Edits to an antibody Fv against a DUF4224 domain-containing protein

The target is a DUF4224 domain-containing protein from Comamonas: MSTFLTPDEIKELTGIARGKAGKTREMLQAATLRTMKIPFFLNAVGRPIVTRHSIEGQAIQEDSTETWEPAFSHG

The starting Fv, its heavy (HC) and light (LC) chains each numbered sequentially, is: VH: EVQLVESGGGLVQPGGSLRLSCATSGFTFSDYTMSWVRQPPGKALEWLGFIEREADGGTTEYSASVKGRFSISRDNSQSILYLQMNTLRAEDSATYYCARDDIAISAIAYWGQGTSVTVSS VL: DIVMTQSPSSLAVSAGEKVTMSCKSSQSVYDSKYGINWLAWYQQKPGQSPKLLIYWASDRYSGVPDRFTGSGSGTDFTLTINGVQAEDLAVYYCKQFLDVKTFGGGTKLELK

Predicted starting complex, target first:
């Protein structure tokens, strides 16, 4: 399993397959990741790089938070 | 080093035509959306149009002021951007800049030194 | 077309002072799909090609000193230079990129 998401995984995650109206695919993908609050880096050619750990860790944390309910006080 | 070098400017009569070239080096030209921008002497910058890289559709867009008269093209094998200017008018007199976007931000980040075009009888 | 109006057209300040300049668009340049204000600021020194300073209204381009700050949203934008230096003598342009690209008329910064 690679440390970084593949280009196809970035397309799937962001829903952005190509640029339009003079805006590049890479920029639109990065803007979408920023809106999703997913951490990423830009490589030397401007492509967003997302670690698999940050996605898997975030999902684990969000699942735990979403499924955990504070019923422990008197109930 | 990124370089953009415009050429082909000069004196031309109203109604005439001129083709500007922008020779590029220091980057993979086919990966970039490119623009033309002009600046009449002592006046504001005016964006003229862009041509997308092929990966994003390869389309062109133009400002209303030049649409129908100017045409942007590119030769990816030679790494050259072109501006074909037809039906030139006195108000087209300006310095013309070749410009390259930054991929990550889609904003013009690199500019050539410009080439001067004077439309005068 | 989206019209960009800059004010003032020129201003003069002493070195070390704080400078603000305004850019207003005829319609919002905020893109809610991406969370971006499609607004950039450019610096053009005498006899030179323009240089990118700020993109997406508030993000500093690589190598731009911290004294340059972009702010605003929607239709109203400000470029601030905190502690003007002699090398900042230039004309400053805003540019929108929501729909095609449109430059403002520029603000000329003079020292003294």
């Amino acid at each position: 399993m690679s440390t970084f998401l593949t280009p196809d995984e970035i397309k799937e995650l962001t829903g952005i397959a190509r640029g339009k109206a003079g805006k590049t695919r890479e920029m639109l993908q990065a803007a979408t990741l920023r809106t999703m609050k997913i951490p990423f880096f830009l490589n030397a050619v401007g492509r967003p790089i997302v670690t698999r750990h940050s996605i898997e860790g975030q999902a684990i944390q969000e699942d735990s938070t979403e499924t955990w309910e504070p019923a422990f006080s008197h109930g | 080093e990124v370089q953009l070098v415009e050429s082909g400017g000069g004196l031309v009569q109203p109604g005439g035509s001129l083709r500007l070239s922008c020779a590029t080096s220091g980057f993979t030209f086919s990966d970039y959306t490119m623009s033309w921008v002009r600046q009449p002497p002592g006046k504001a910058l005016e964006w003229l149009g862009f041509i997308e890289r092929e990966a994003d559709g390869g389309t062109t867009e133009y400002s209303a002021s030049v649409k129908g008269r100017f045409s942007i093209s590119r030769d990816n094998s030679q790494s050259i951007l072109y501006l074909q200017m037809n039906t030139l008018r006195a108000e087209d007199s300006a310095t013309y800049y070749c410009a390259r976007d930054d991929i990550a931000i889609s904003a013009i980040a690199y500019w050539g030194q410009g080439t001067s075009v004077t439309v005068s009888s | 077309d989206i019209v960009m109006t800059q004010s003032p057209s020129s201003l003069a300040v002493s070195a070390g002072e704080k400078v603000t300049m305004s850019c207003k668009s005829s319609q919002s340049v905020y893109d809610s799909k991406y969370g971006i204000n499609w607004l950039a600021w450019y610096q053009q020194k005498p006899g030179q090609s323009p240089k990118l300073l700020i993109y997406w209204a508030s993000d500093r381009y690589s190598g731009v000193p911290d004294r340059f700050t972009g702010s605003g949203s929607g239709t109203d934008f400000t470029l601030t230079i905190n502690g003007v230096q002699a090398e900042d003598l230039a004309v400053y342009y805003c540019k929108q990129f929501l729909d095609v690209k449109t430059f403002g008329g520029g603000t000329k910064l003079e020292l003294k």

All structures and binding changes described here are computed predictions, not laboratory measurements.

Variant 1 combines HC I103S, HC A104W and LC D59Q. In CDR-H3, I103 packs against target E26 and hydrogen-bonds through its backbone to T24, while A104 rests on target L42 and G46. In CDR-L2, D59 forms a salt bridge with target R34. The edits are predicted to make the binder far less sticky than the starting reference. No reliable pose emerges, so lost packing, tryptophan's bulk and the lost charge are all possible causes.

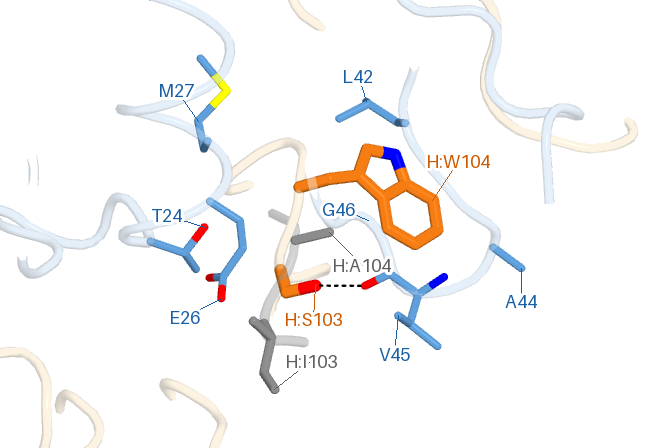
HC A104W and I103S near target T24, E26, L42 and G46, with old side chains gray, new ones orange and target residues blue. Throughout, dashed lines are the polar contacts of just the one model drawn; the text follows the consensus of the predictions, so the two can differ.

Variant 2 is LC W56Q, replacing a CDR-L2 tryptophan that lies against target M27 and R34. Predicted binding holds, and the reference stays. Glutamine keeps only the M27 contact, and some packing by HC E52 and A104 lapses, suggesting that the large ring is dispensable.

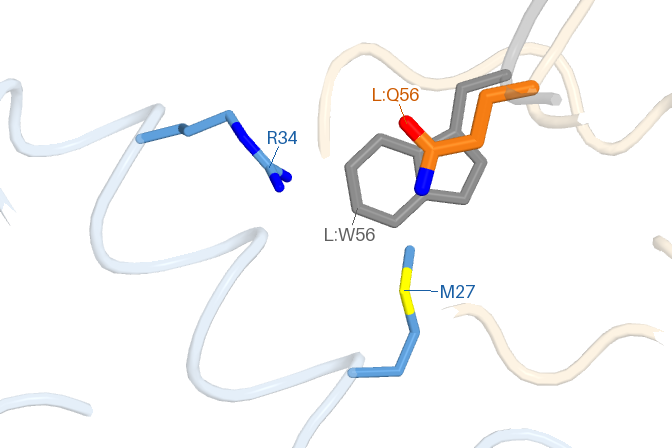
LC W56Q with target M27 and R34.

Variant 3 combines HC S106V, LC Y34M and LC W38F. S106, in CDR-H3, hydrogen-bonds to target T24 and touches M27. In CDR-L1, Y34 covers target L28 and A31 and bonds through its backbone to T35, while W38 packs against target K23 and M27. The set is expected to weaken the complex greatly and is dropped. The binder cannot be placed confidently. Valine lacks the hydroxyl that bonds to T24, but no edit can be singled out.

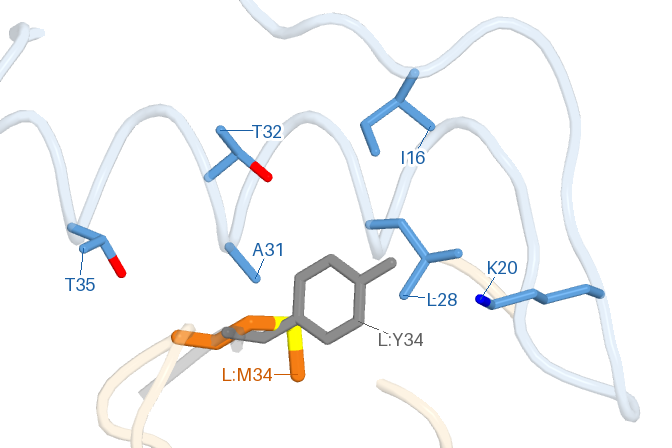
LC Y34M, laid onto the reference pose, near target L28, A31 and T35.

Variant 4 is LC F97R, in CDR-L3, where phenylalanine lies against target G22 and K23 and makes a backbone hydrogen bond to K23. Modelled binding deteriorates sharply, and the edit is discarded. No dependable pose remains; a positive charge beside the target's lysine is a plausible cause.

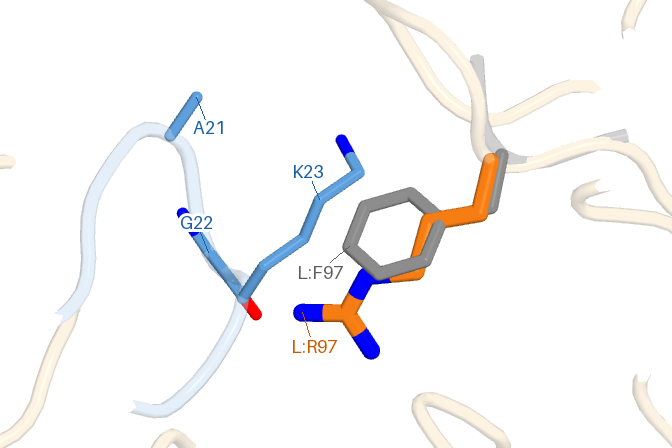
LC F97R, laid onto the reference pose, with target A21, G22 and K23.

Variant 5 is HC I105T, at a CDR-H3 position that only grazes target M27. Relative to the reference, predicted affinity is raised, and this variant becomes the new reference. Threonine, smaller and more polar, also just grazes M27, while HC A104 loses its packing on L42 and LC F97 its packing on G22 and K23. The contacts do not explain the gain.

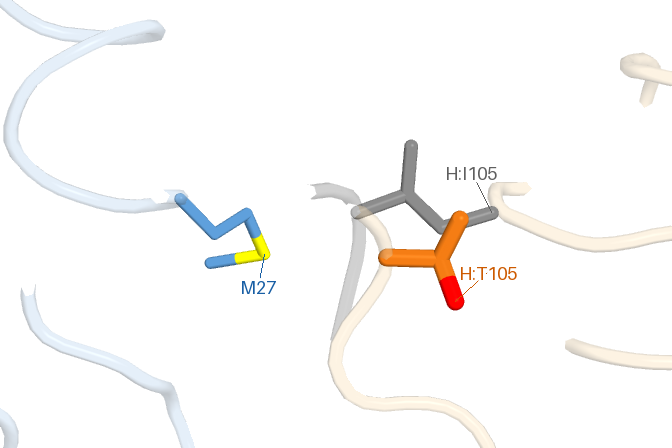
HC I105T beside target M27.

Variant 6 is HC A104P. The alanine now sits at the margin of target M27 and G46. Proline renders the binder much less sticky in the model and is set aside. With no credible pose to inspect, one possibility is that its rigid backbone suits CDR-H3 poorly in this sequence background.

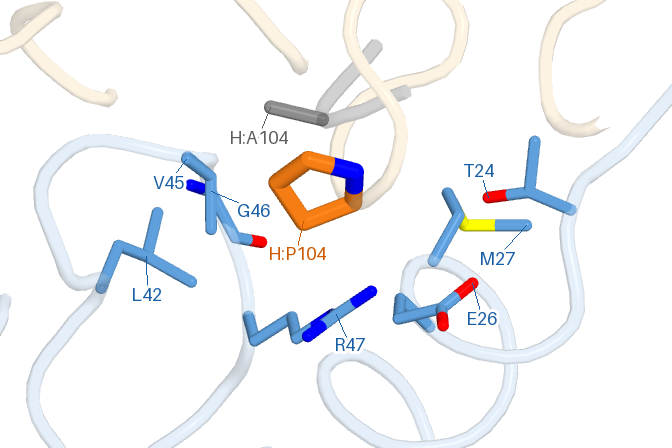
HC A104P near target M27, L42 and G46.

Variant 7 is HC D101P, at a CDR-H3 aspartate that brushes target G22. Binding is predicted to hold, leaving the reference in place. Proline makes no lasting target contact, and LC K101 gains a hydrogen bond to the backbone of target A21. The aspartate seems to contribute little.

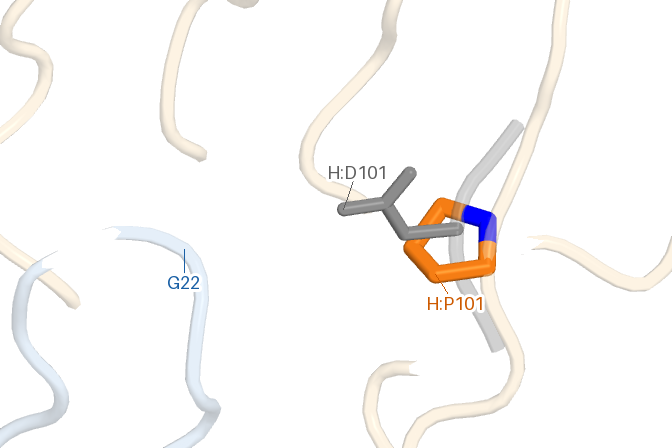
HC D101P near target G22.

Variant 8 is LC F97K. In the current reference, F97 contributes its backbone hydrogen bond to target K23. The edit is expected to weaken the complex and is not kept. Lysine retains that bond and adds one to the G22 backbone, and LC K101 bonds to A21, but HC S106 loses its packing on K23. As with arginine, positive charge near target K23 probably costs more than it brings.

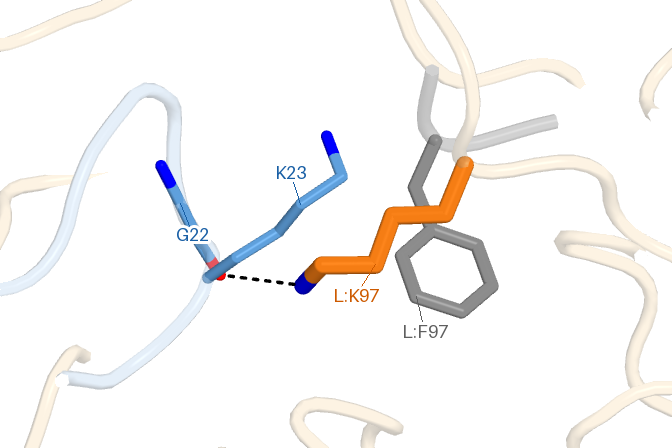
LC F97K with target G22 and K23.

Variant 9 combines HC D56H, A104V and S106Y. D56, in CDR-H2, hydrogen-bonds to the backbone of target G19 and R25 and packs on G19 and T24. A104 skims target M27 and G46, and S106 bonds to the T24 backbone while touching K23 and M27. For this variant, binding probably deteriorates severely, and the reference stands. No pose is trustworthy. Losing the carboxylate or crowding CDR-H3 with larger side chains could each be responsible.

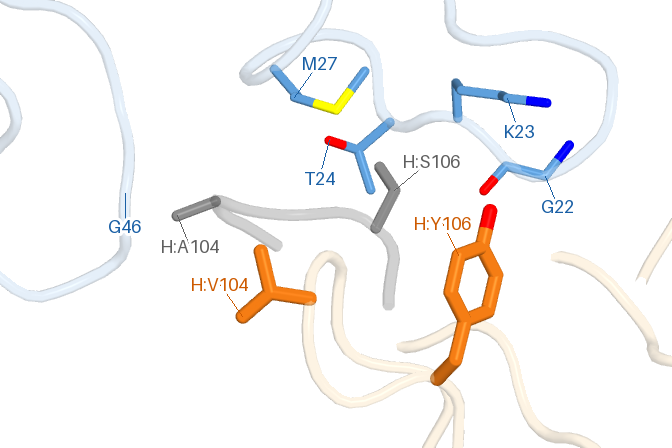
HC S106Y and A104V, laid onto the reference pose, near target K23, T24, M27 and G46.

Variant 10 is LC W38F alone, replacing the tryptophan against target K23 and M27. Computed affinity rises, and the edit is carried forward. Phenylalanine keeps both contacts, so the smaller ring may fit better between the lysine's aliphatic stem and the methionine. This suggests that W38F did not by itself cause the loss in variant 3.

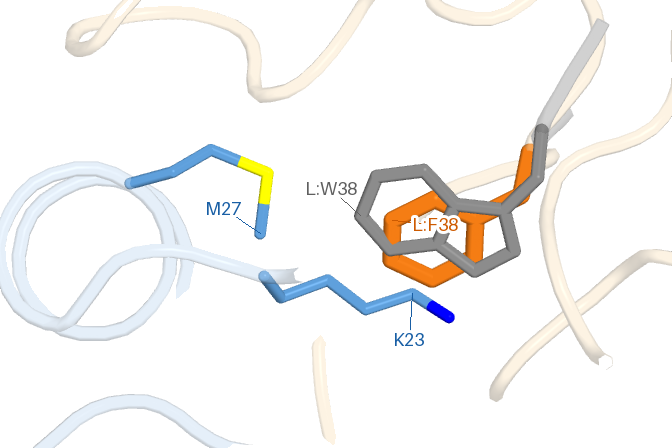
LC W38F against target K23 and M27.

Variant 11 is HC R53S. This CDR-H2 arginine packs on target T24 and forms a salt bridge with E26, but lies close to the like-charged R25. Serine leaves the modelled binder about as sticky as before and is not adopted. It makes no stable target contact, and LC K33 is no longer close to target K20. Lost attraction and relieved repulsion may roughly cancel.

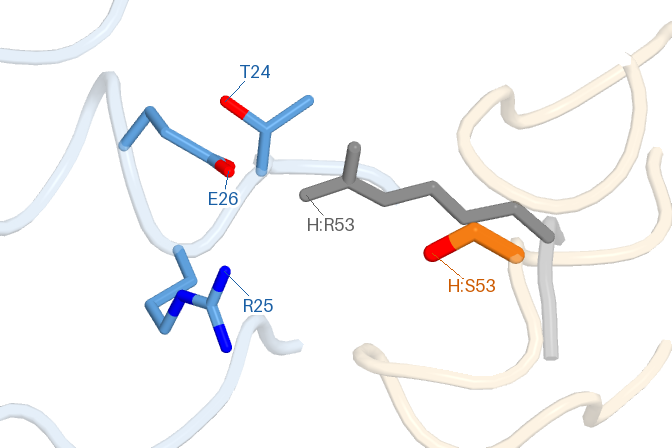
HC R53S with target T24, R25 and E26.

Variant 12 combines HC A55G, D101T and T105D, at positions that lightly touch target R18, G22 and M27, respectively. Predicted binding worsens greatly, and the set is dropped. The pose is too uncertain to read. A charge beside nonpolar M27 or a looser CDR-H2 could be at fault, but the edits are not separated.

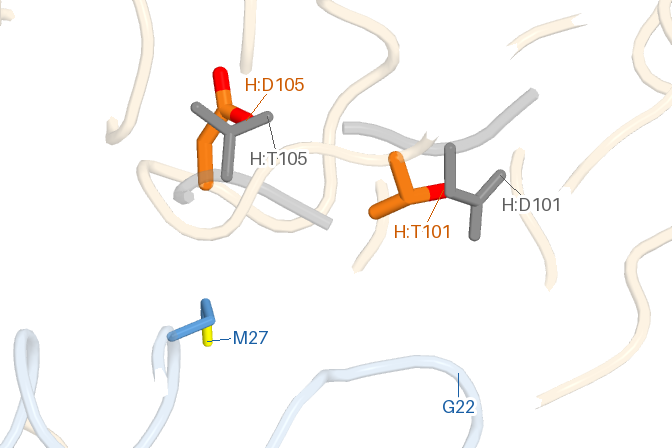
HC T105D and D101T near target M27 and G22.

Variant 13 is HC D101N, neutralizing the aspartate at the edge of target G22. The complex is expected to be about as strong as the reference, which stays. Asparagine still brushes G22. LC K101 bonds to the A21 backbone but nears the like-charged K23, HC S106 loses a hydrogen bond to T24, and LC K33 is no longer near K20. As with proline, the charge at HC 101 appears unnecessary.

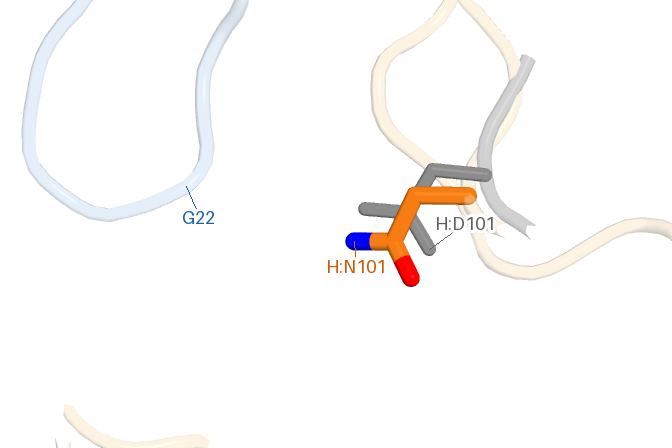
HC D101N near target G22.

Variant 14 combines HC A104P, LC D99E and LC K101E. A104 lightly touches target M27, L42 and G46, while in CDR-L3, D99 grazes target K23 and K101 grazes G22. Binding probably improves, and all three edits enter the reference. Proline packs against G46, and neither glutamate makes a persistent contact. Swapping lysine for glutamate may suit the positive target loop bearing R18, K20 and K23, though no edit can be credited alone. The contrast with variant 6, which also lacked LC W38F, suggests that the proline's effect depends on its context.

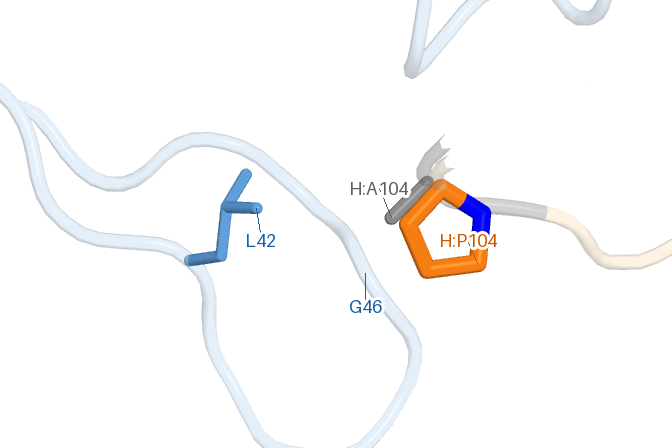
HC A104P with target L42 and G46.

Variant 15 is HC D31N, at a CDR-H1 position with no consistent target contact. Predicted affinity is essentially neither raised nor lowered, and the reference is retained. Asparagine also stays clear of the target, which likely explains the indifference.

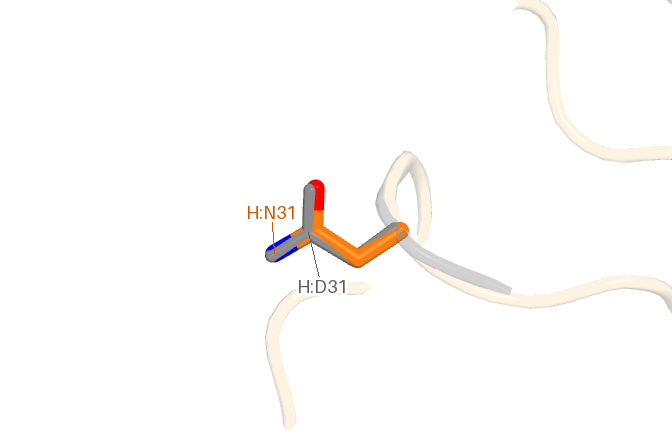
HC D31N, with no target residue close enough to be drawn.

Variant 16 is HC G57P, at a CDR-H2 glycine that skims target R18. The edit is predicted to make the binder far less sticky and is discarded. Proline packs against R18, but HC D56 now lies near the like-charged target E26. Glycine may permit a loop shape that proline cannot, keeping D56 well placed.

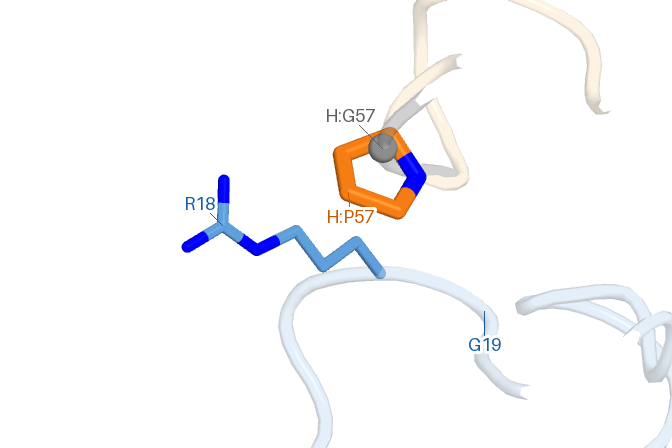
HC G57P with target R18 and G19.

The best design is variant 14, carrying HC A104P and I105T and LC W38F, D99E and K101E. It is predicted to bind far better than the start, with moderate confidence in its interface.

Its sequence is: VH: EVQLVESGGGLVQPGGSLRLSCATSGFTFSDYTMSWVRQPPGKALEWLGFIEREADGGTTEYSASVKGRFSISRDNSQSILYLQMNTLRAEDSATYYCARDDIPTSAIAYWGQGTSVTVSS VL: DIVMTQSPSSLAVSAGEKVTMSCKSSQSVYDSKYGINFLAWYQQKPGQSPKLLIYWASDRYSGVPDRFTGSGSGTDFTLTINGVQAEDLAVYYCKQFLEVETFGGGTKLELK

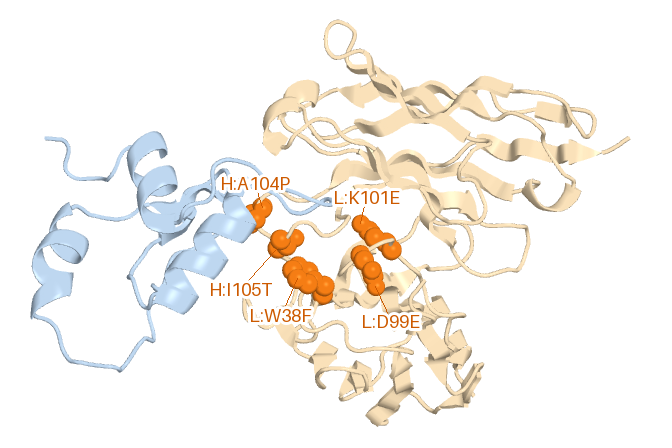
The final complex, with the target pale blue, the binder pale orange and side chains that differ from the start as orange spheres.

The predictions favor a binder that hydrogen-bonds to the target's G19–T24 loop and covers the nonpolar face of the following helix. HC E52 and D56 offer carboxylates to the target backbone, HC S106 offers a small hydroxyl to T24, and the backbones of HC I103 and LC F97 and L98 bond to T24 or K23. Aromatic HC F50 covers target A21 and G22, and LC Y34 covers L28 and A31. These roles rest mainly on modelled contacts, without supporting single edits.

Single edits favor phenylalanine over tryptophan at LC 38, against target K23 and M27, and threonine over isoleucine at HC 105. Proline at HC 104 is favored only in the background containing LC F38, E99 and E101, while HC 31, 53 and 101 and LC 56 tolerate the replacements tried. The predictions argue against positive side chains at LC 97, against proline for glycine at HC 57 and, less certainly, against bulkier residues at HC 106.